Designing an antibody Fv against bacterial ZapA

The site on the bacterial cell division protein ZapA is a short loop between helices, where acids, amides and exposed backbone surround a few hydrophobic side chains. A binder has to cover the nonpolar surface while replacing the hydrogen bonds that the polar groups make with water.

The target sequence is: MTKLKVNVVIAGRTYPLSVNTIQEEEGMRKAAKNINELIAKFEQNYAVNDKQDVLAMCALQFASKSEILSLKNDETNNETTKKINELTELVASHLY

The starting Fv is: VH: EVQLVESGGGLVQPGGSLRLSCAASGFTLSSYYIHWVRQAPGKGLEWVGAINTSFKTINYADSVKGRFTISADTSKNTAYLQMNSLRAEDTAVYYCARLPGISPRDKDAYWGQGTLVTVSS VL: DIQMTQSPSSLSASVGDRVTITCRASQVIGTYLAWYQQKPGKAPKLLIYAASSLQSGVPSRFSGSGSGTDFTLTISSLQPEDFATYYCQQTLMVKPTFGQGTKVEIK

Computed backbone of the complex, before any changes:
């Protein structure tokens, strides 16, 4: 089975990756584009000074959407959902 | 000890130009947004613009966009505000500042002493 | 832009009085709010960051509270050196916005 090589650029660094299908390659390129767009929005609009903090905010935004979906299926942790929602809404209301 | 020192203020006629400097010491200027904030006599604080050389971002207030230019020389650890087409309403004390942010590490504020710009006939 | 509205614009008080200054944001800013003190001819001095965290070297008579859009600076017992103008600033966005200031004057 021949793997497809794809180079993605995230935060100015090139990551060489291998994927199995053209659909996976397109998915990787779109993900990198979405990450870089969010990085640029944080750098341009929020009071952050450091690339590490920008990446942390981006990671939190993507991860919190996944956790919110999981927590909606588990109503026993509503306080955690509220805190995640508050941060996500705060960031989203000022990004978009 | 973190310090910011503004210089270059003075008296200038309307339509004139002036260049302000903000010399930073005690920290690396390229690691932070550096802000320009002005205060007209007897008035409040008004943001003018900001630069972050690491992000390569420069932002301006609408009131100065197209007339003012912010730059920095990282080898001199100094930021600059080039003011062109000056108007009477640009008369103010100009501060450079490093301001608090959203990161746990960005909890402090540092302001220079200010430099007075007077735009008058 | 996020507008910051302070109230009152000025107040008169005596040494020992409790002073309360409010600041309202036009949009939710969480706890990303700073308070400054400014005396004539001087640069602003940071008193409180993150709505309620007191800066090192700032007297404990200063306190801050609030989150979301509504914030309060309290001086529990006003001292002679506290007669100054106070500003709030949102610290969420890179483009800072300041309240118009509250001048605290001697009665």
């Amino acid at each position: 089975m021949t793997k497809l090589k794809v180079n993605v650029v995230i935060a100015g660094r090139t990551y060489p990756l291998s994927v199995n299908t053209i659909q996976e390659e397109e998915g990787m390129r779109k993900a990198a584009k979405n990450i870089n767009e969010l990085i640029a929005k944080f750098e341009q609009n929020y009071a952050v000074n450091d690339k590490q903090d920008v990446l942390a905010m981006c990671a939190l935004q993507f991860a919190s959407k996944s956790e919110i979906l999981s927590l909606k299926n588990d109503e026993t942790n509503n306080e955690t959902t509220k805190k995640i929602n508050e941060l996500t809404e705060l960031v989203a209301s000022h990004l978009y | 000890e973190v310090q910011l020192v503004e210089s270059g203020g003075g008296l200038v006629q309307p339509g004139g130009s002036l260049r302000l400097s903000c010399a930073a010491s005690g920290f690396t200027l390229s690691s932070y947004y550096i802000h320009w904030v002005r205060q007209a006599p007897g008035k409040g604080l008004e943001w003018v613009g900001a630069i972050n050389t690491s992000f390569k971002t420069i932002n301006y207030a609408d009131s100065v966009k197209g007339r003012f230019t912010i730059s920095a020389d990282t080898s001199k650890n100094t930021a600059y505000l080039q003011m062109n087409s000056l108007r009477a309403e640009d008369t103010a004390v100009y501060y450079c500042a490093r301001l608090p942010g959203i990161s746990p590490r960005d909890k402090d504020a540092y302001w220079g002493q200010g430099t007075l710009v007077t735009v008058s006939s | 832009d996020i507008q910051m509205t302070q109230s009152p614009s000025s107040l008169s008080a005596s040494v020992g009085d409790r002073v309360t200054i409010t600041c309202r944001a036009s949009q939710v800013i969480g706890t990303y709010l700073a308070w400054y003190q400014q005396k004539p001819g001087k640069a602003p001095k940071l008193l409180i960051y993150a709505a309620s965290s007191l800066q090192s070297g700032v007297p404990s008579r200063f306190s801050g509270s609030g989150s979301g859009t509504d914030f309060t600076l309290t001086i529990s017992s006003l001292q002679p050196e506290d007669f100054a103008t106070y500003y709030c600033q949102q610290t969420l966005m890179v483009k800072p916005t300041f309240g118009q200031g509250t001048k605290v004057e001697i009665k």

All structures here are predicted, and effects on binding are computed from their interfaces, not measured. Binder residues carry H: or L: for the heavy or light chain, target residues have no prefix, and numbering is sequential along each chain. Each step modifies the working design, the best so far.

Step 1 combines H:Y33Q, H:S103L and H:D106H. H:Tyr33 hydrogen-bonds to the Glu43 backbone and Asn49, H:Ser103 to Asp53, and H:Asp106 to Asn49. Predicted binding is greatly reduced. The complex cannot be modelled reliably, so lost hydrogen bonds are only a possible cause.

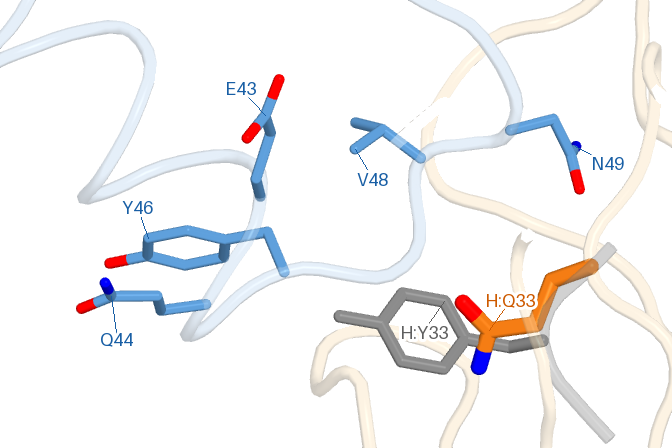
H:Y33Q is shown with the old side chain gray, the new one orange, and target residues including Glu43 and Asn49 blue. Throughout, dashed lines are the polar contacts of just the one model drawn; the text follows the consensus of the predictions, so the two can differ.

Step 2 makes H:S31P, H:F55N and L:I29H. H:Phe55 lies against Glu43 and the stretch from Val48 to Lys51, while H:Ser31 grazes Asn49 and L:Ile29 grazes Leu90. The result is a large reduction in predicted binding. No dependable arrangement emerges, perhaps because the ring is gone or proline distorts its loop.

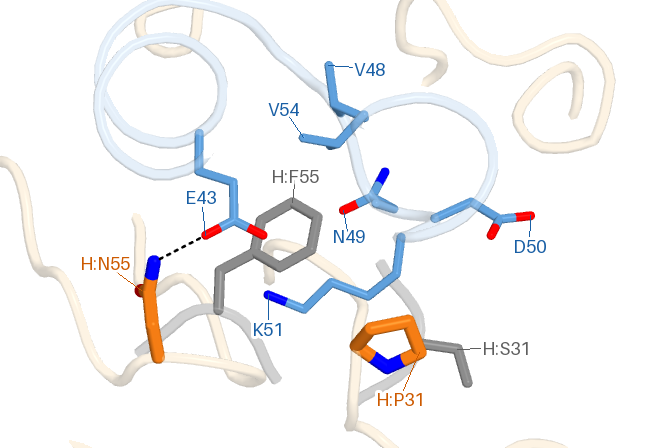
H:F55N and H:S31P appear with Glu43, Asn49 and Lys51.

Step 3 introduces H:Y33F, L:I29M and L:Y32V, removing the H:Tyr33 hydroxyl near Glu43 and both light-chain side chains beside Leu90. Predicted binding is essentially unchanged. The new light-chain residues make no lasting contact. H:Phe33 meets Val48 and keeps its backbone bond to Asn49, while H:Thr57 takes over bonding to the Glu43 backbone, which may compensate.

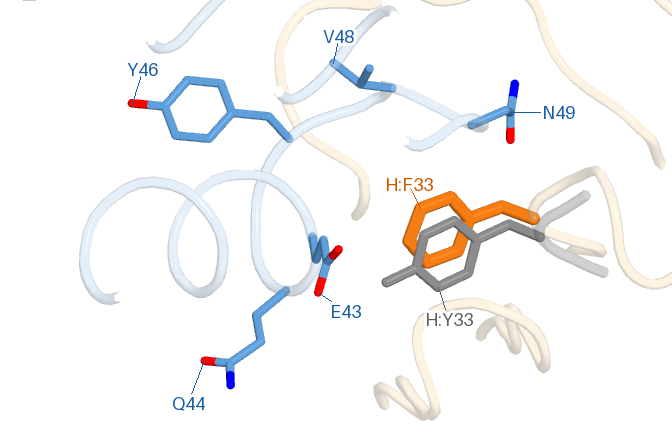
H:Y33F is shown with Glu43, Val48 and Asn49.

Step 4 tries H:P100M, H:R105F and L:M93E. H:Pro100 brushes Ala47, H:Arg105 forms a salt bridge with Asp50, and L:Met93 rests on Asn45, Tyr46 and His94. Predicted binding is sharply reduced, with no trustworthy model of the complex. Removing a positive charge and adding a negative one may suit this acidic site poorly.

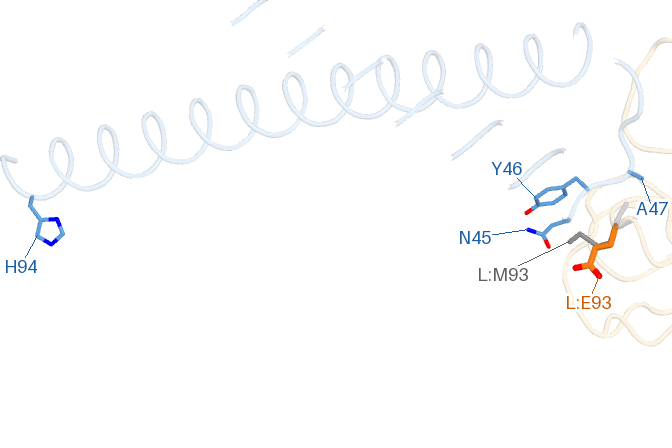
L:M93E is shown with Asn45, Tyr46 and His94.

Step 5 pairs H:I102V with L:Y32V. H:Ile102 contacts Tyr46, Val48 and Met57, and L:Tyr32 contacts Leu90. Predicted binding stays about the same. These contacts disappear, but H:Val102 retains the backbone bond with Ala47 and H:Asn59 gains a bond to Gln44, suggesting that the packing is dispensable.

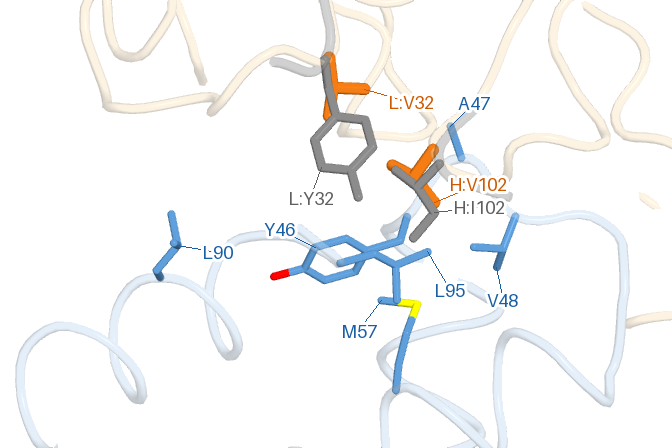
H:I102V and L:Y32V appear with Ala47, Met57 and Leu90.

Step 6 makes H:Y33W, H:N52H and H:K56G. H:Tyr33 bonds to Glu43 and Asn49, H:Asn52 just reaches Val48 and Asn49, and H:Lys56 has no stable contact. Predicted binding is improved, and all three substitutions enter the working design. H:Trp33 now hydrogen-bonds to the Val48 backbone and H:His52 to the Asn49 backbone, although H:Phe55 leaves Asp50. Ring NH groups suit exposed carbonyls, a plausible explanation, but no substitution is isolated.

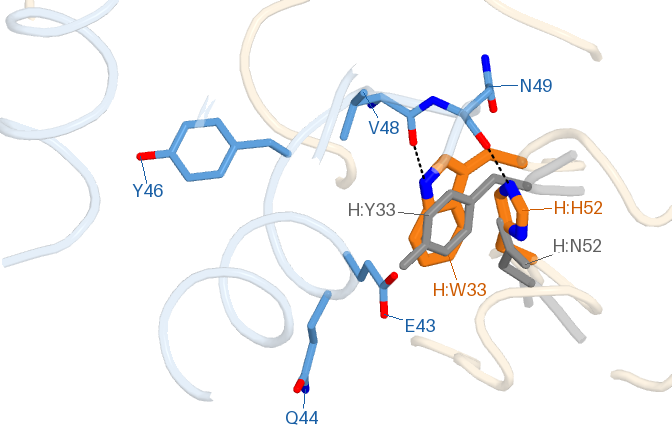
H:Y33W and H:N52H appear with Glu43, Val48 and Asn49.

Step 7 introduces L:Y32A and L:P96A, at positions with no persistent target contact in the working design. Predicted binding improves, and both are carried forward. Neither alanine engages the target, but H:Trp33 gains Gln44, H:Phe55 trades Val48 for Val54, and H:Thr57 bonds to the Glu43 backbone. The effect seems indirect, perhaps a change in how the Fv sits.

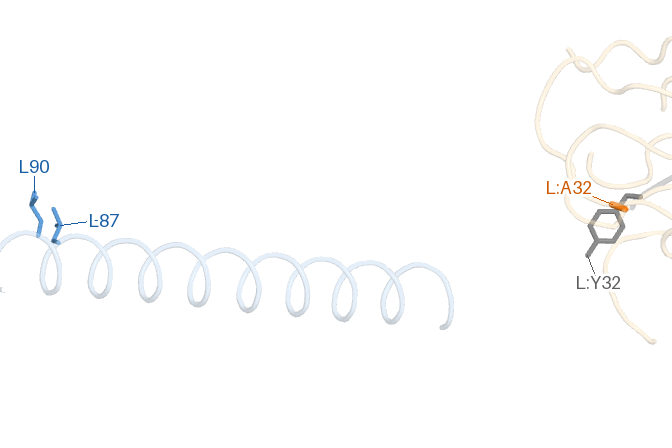
L:Y32A is shown with Leu87 and Leu90.

Step 8 uses H:W33S and H:H52L to replace the rings bonded to the Val48 and Asn49 backbone. This greatly reduces predicted binding. H:Ser33 bonds to Asn49 but gives up Gln44 and Val48, H:Leu52 hardly reaches the loop, and H:Arg105 loses Gln52 and Asp53. Serine is probably too small, and the leucine side chain cannot hydrogen-bond.

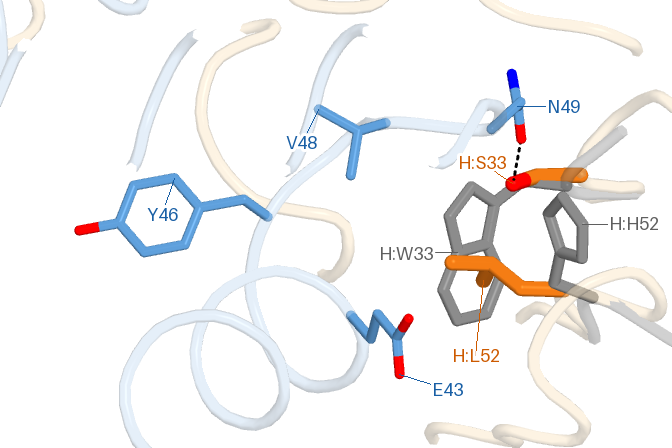
H:W33S and H:H52L appear with Val48 and Asn49, the old binder laid onto the new pose.

Step 9 combines H:Y32N and H:F55V. Both rings lie against Asn49, and H:Phe55 also covers Glu43 and Val54. A large reduction in predicted binding follows. The smaller replacements only skim the target, and H:Thr57 loses Glu43, suggesting that one or both rings support neighbouring contacts.

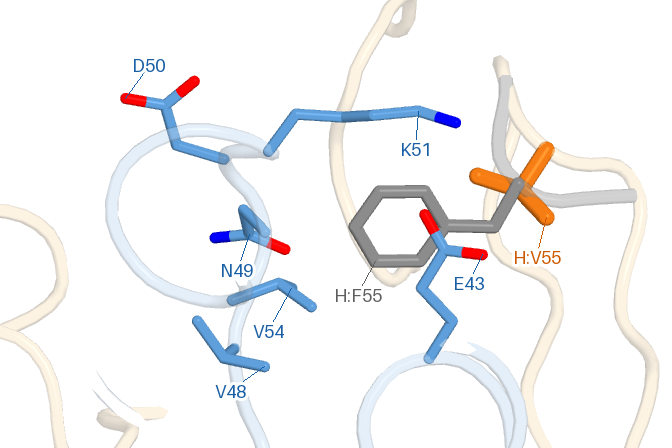
H:F55V is shown with Glu43, Asn49 and Val54.

Step 10 tries H:F55Y, H:I102M and H:R105S. H:Phe55 covers Glu43, Asn49 and Val54, H:Ile102 touches Val48 and Met57, and H:Arg105 pairs with Asp50 and Asp53. Predicted binding is about unchanged. H:Tyr55 bonds to the backbone from Val48 to Asp50, H:Met102 adds Tyr46, and H:Ser105 hydrogen-bonds to Asp53. These gains may offset the lost salt bridges, or the bridges may contribute little.

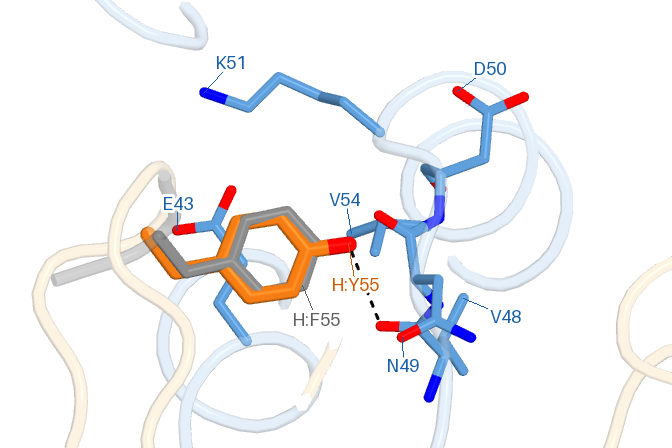
H:F55Y is shown with Val48, Asn49 and Asp50.

Step 11 makes H:H52R, H:F55Y and L:G30L. H:His52 and H:Phe55 both engage Asn49, while L:Gly30 has no regular partner. Predicted binding is strongly reduced. H:Arg52 and H:Tyr55 bond to the Asn49 backbone and L:Leu30 reaches Leu90, but H:Thr57 loses Glu43 and H:Ile58 loses Gln44. The added bulk may displace that part of CDR-H2.

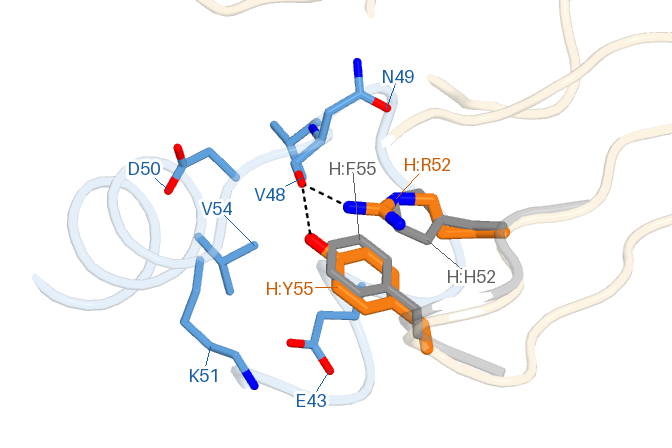
H:F55Y and H:H52R appear with Glu43 and Asn49, the old binder laid onto the new pose.

Step 12 pairs H:S31N with H:W33Y. H:Ser31 grazes Asn49, and H:Trp33 engages Gln44, Val48 and Asn49. There is no real change in predicted binding. H:Asn31 remains peripheral, while H:Tyr33 bonds to the backbone of Glu43 and Gln44. Either ring appears to serve, so tryptophan alone is unlikely to explain step 6.

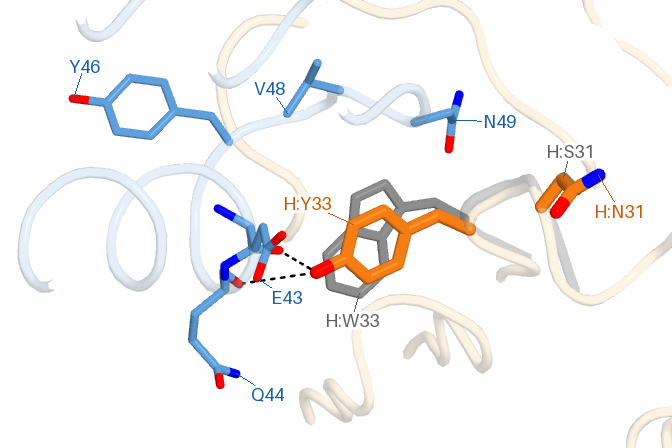
H:W33Y and H:S31N appear with Glu43, Gln44 and Asn49.

Step 13 introduces H:F55S, L:T91R and L:L92I. H:Phe55 spans Glu43, Asn49 and Val54, L:Thr91 brushes Ala47, and L:Leu92 holds Tyr46 and the Ala47 backbone. Predicted binding is reduced. The light-chain contacts persist, whereas H:Ser55 keeps only Glu43, making the missing ring the likelier cause.

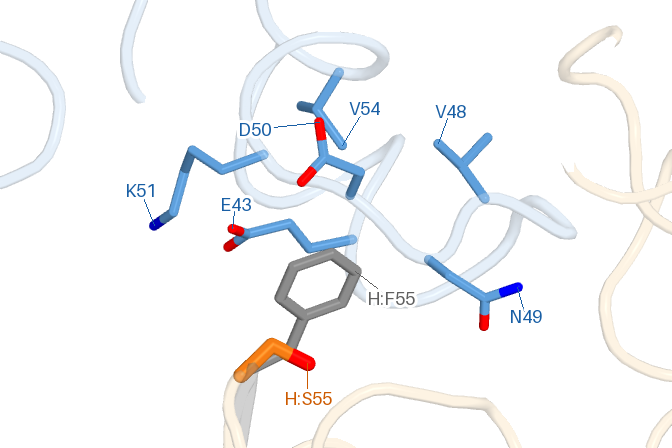
H:F55S is shown with Glu43, Asn49 and Val54.

Step 14 combines H:Y32N and H:I102K, replacing the ring on Asn49 and the side chain on Val48 and Met57. Predicted binding is greatly reduced. H:Asn32 scarcely meets Asn49, and H:Lys102 keeps the Ala47 bond but lies on Tyr46 and Val48 without Met57. Placing a charge there may be costly, although H:Y32N also accompanies the loss in step 9.

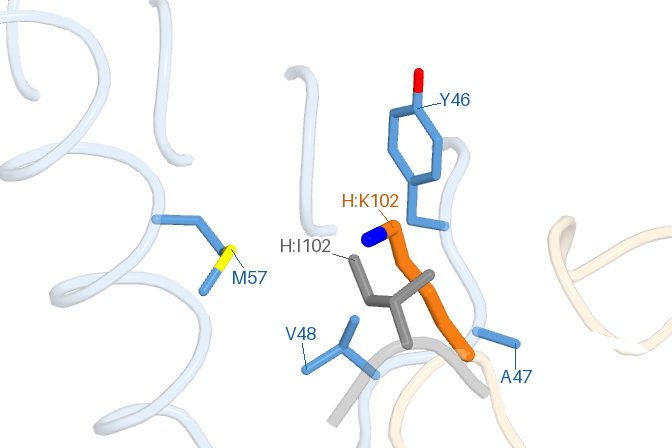
H:I102K is shown with Tyr46, Val48 and Met57.

Step 15 makes H:N59T, H:P100N and L:M93H. H:Asn59 bonds to the side chain and backbone of Gln44, H:Pro100 brushes Ala47, and L:Met93 covers Asn45 and Tyr46. Together they reduce predicted binding. Neither new heavy-chain residue holds the target, and L:His93 keeps only Tyr46. Threonine may be too short to reach Gln44, which also loses H:Trp33 and H:Ile58.

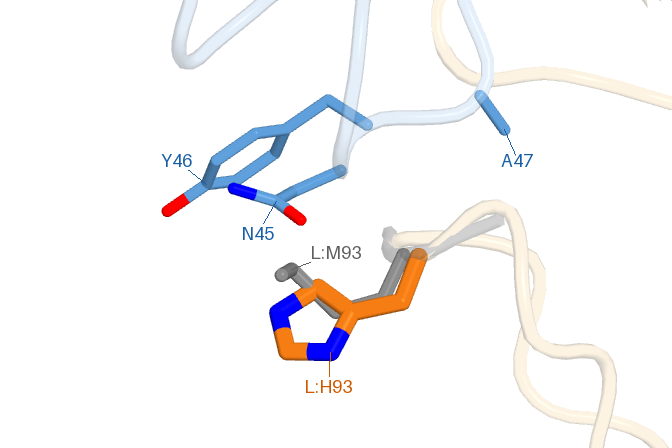
L:M93H is shown with Asn45, Tyr46 and Ala47.

Step 16 tries H:F55Y, H:D106N and L:V94Q. H:Phe55 and H:Asp106 contact Asn49, the latter close to the like-charged Asp53, and L:Val94 rests on Asn45 and Tyr46. Predicted binding is sharply reduced. The replacements keep the Asn49, Asn45 and Tyr46 contacts and add hydrogen bonds, so local contacts do not explain the result. Elsewhere, H:Trp33 loses Gln44 and H:Thr57 loses Glu43, which may contribute.

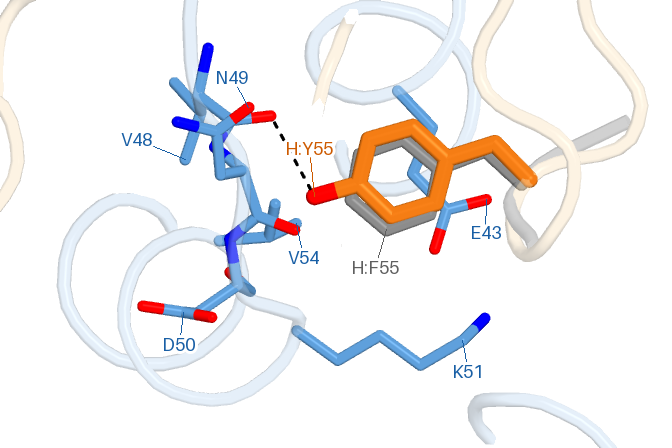
H:F55Y is shown with Glu43, Asn49 and Lys51.

Step 17 introduces H:W33Q, H:F55Y and H:R105Y, replacing the rings on Gln44 and Asn49 and the partner of Asp50 and Asp53. Predicted binding is reduced. H:Tyr55 bonds as in step 10, but H:Gln33 keeps only its backbone bond to Asn49 and H:Tyr105 finds no lasting contact. Those two positions are the likelier sources of the loss.

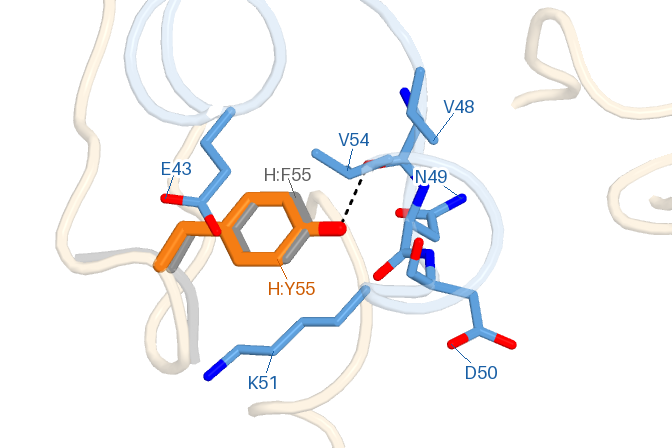
H:F55Y is shown with Val48, Asn49 and Asp50.

Step 18 pairs H:T57S with H:I102T. H:Thr57 contacts Glu43 and Gln44, and H:Ile102 contacts Ala47, Val48 and Met57. Predicted binding is effectively unchanged. H:Ser57 bonds to Gln44 and the Glu43 backbone, while H:Thr102 adds a bond to the Ala47 backbone, possibly making up for lost packing.

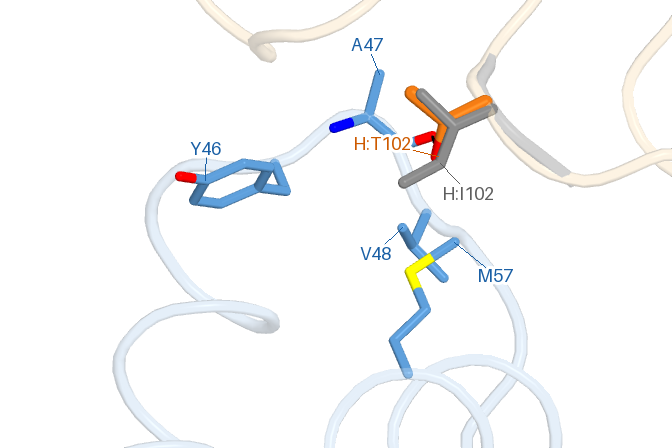
H:I102T is shown with Ala47, Val48 and Met57.

The best design overall comes from step 7 and carries H:Y33W, H:N52H, H:K56G, L:Y32A and L:P96A. Its predicted binding is greatly improved over the start, though confidence in the modelled interface is only moderate.

Its sequence is: VH: EVQLVESGGGLVQPGGSLRLSCAASGFTLSSYWIHWVRQAPGKGLEWVGAIHTSFGTINYADSVKGRFTISADTSKNTAYLQMNSLRAEDTAVYYCARLPGISPRDKDAYWGQGTLVTVSS VL: DIQMTQSPSSLSASVGDRVTITCRASQVIGTALAWYQQKPGKAPKLLIYAASSLQSGVPSRFSGSGSGTDFTLTISSLQPEDFATYYCQQTLMVKATFGQGTKVEIK

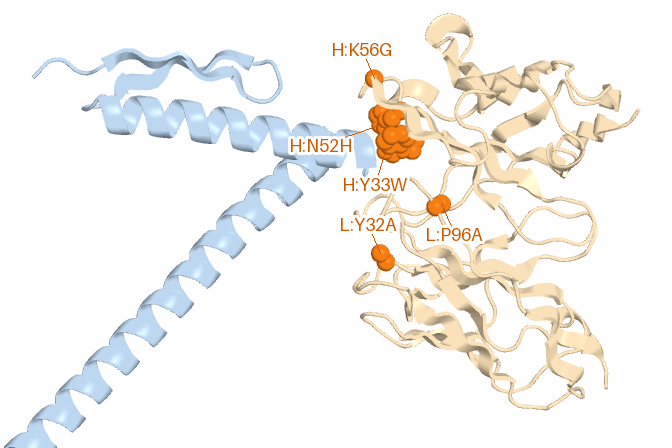
The whole final complex is shown with the target pale blue, the binder pale orange, and side chains that differ from the start as orange spheres.

The predictions favor a binder that follows the target backbone from Glu43 to Asn49 and surrounds it with rings: tyrosine at H:32, an aromatic at H:33, histidine at H:52 and phenylalanine at H:55. Tyrosine at H:55 is tolerated in one combination but never accompanies a gain. H:Thr57, H:Ile58 and H:Asn59 hold Glu43 and Gln44, with serine acceptable at H:57. H:102, L:92 and L:94 supply backbone bonds to Ala47 and Asn45, and the nonpolar side chains from L:92 to L:94 cover Tyr46. H:102 accepts isoleucine, valine, methionine or threonine, while H:Ser103 and arginine or serine at H:105 suit the acidic edge. Alanines at L:32 and L:96 are favored as a pair, despite making no direct contact.

The predictions disfavor nonaromatic replacements at H:32, H:33 and H:55, leucine or arginine at H:52, lysine at H:102, aromatics at H:105, and the replacements tried for H:Asn59, H:Pro100, H:Asp106, L:Met93 and L:Val94. Each of these warnings rests on combined substitutions, so the individual effects remain uncertain. Extra hydrogen bonds alone do not ensure better predicted binding, particularly when the hold on Glu43 and Gln44 is lost.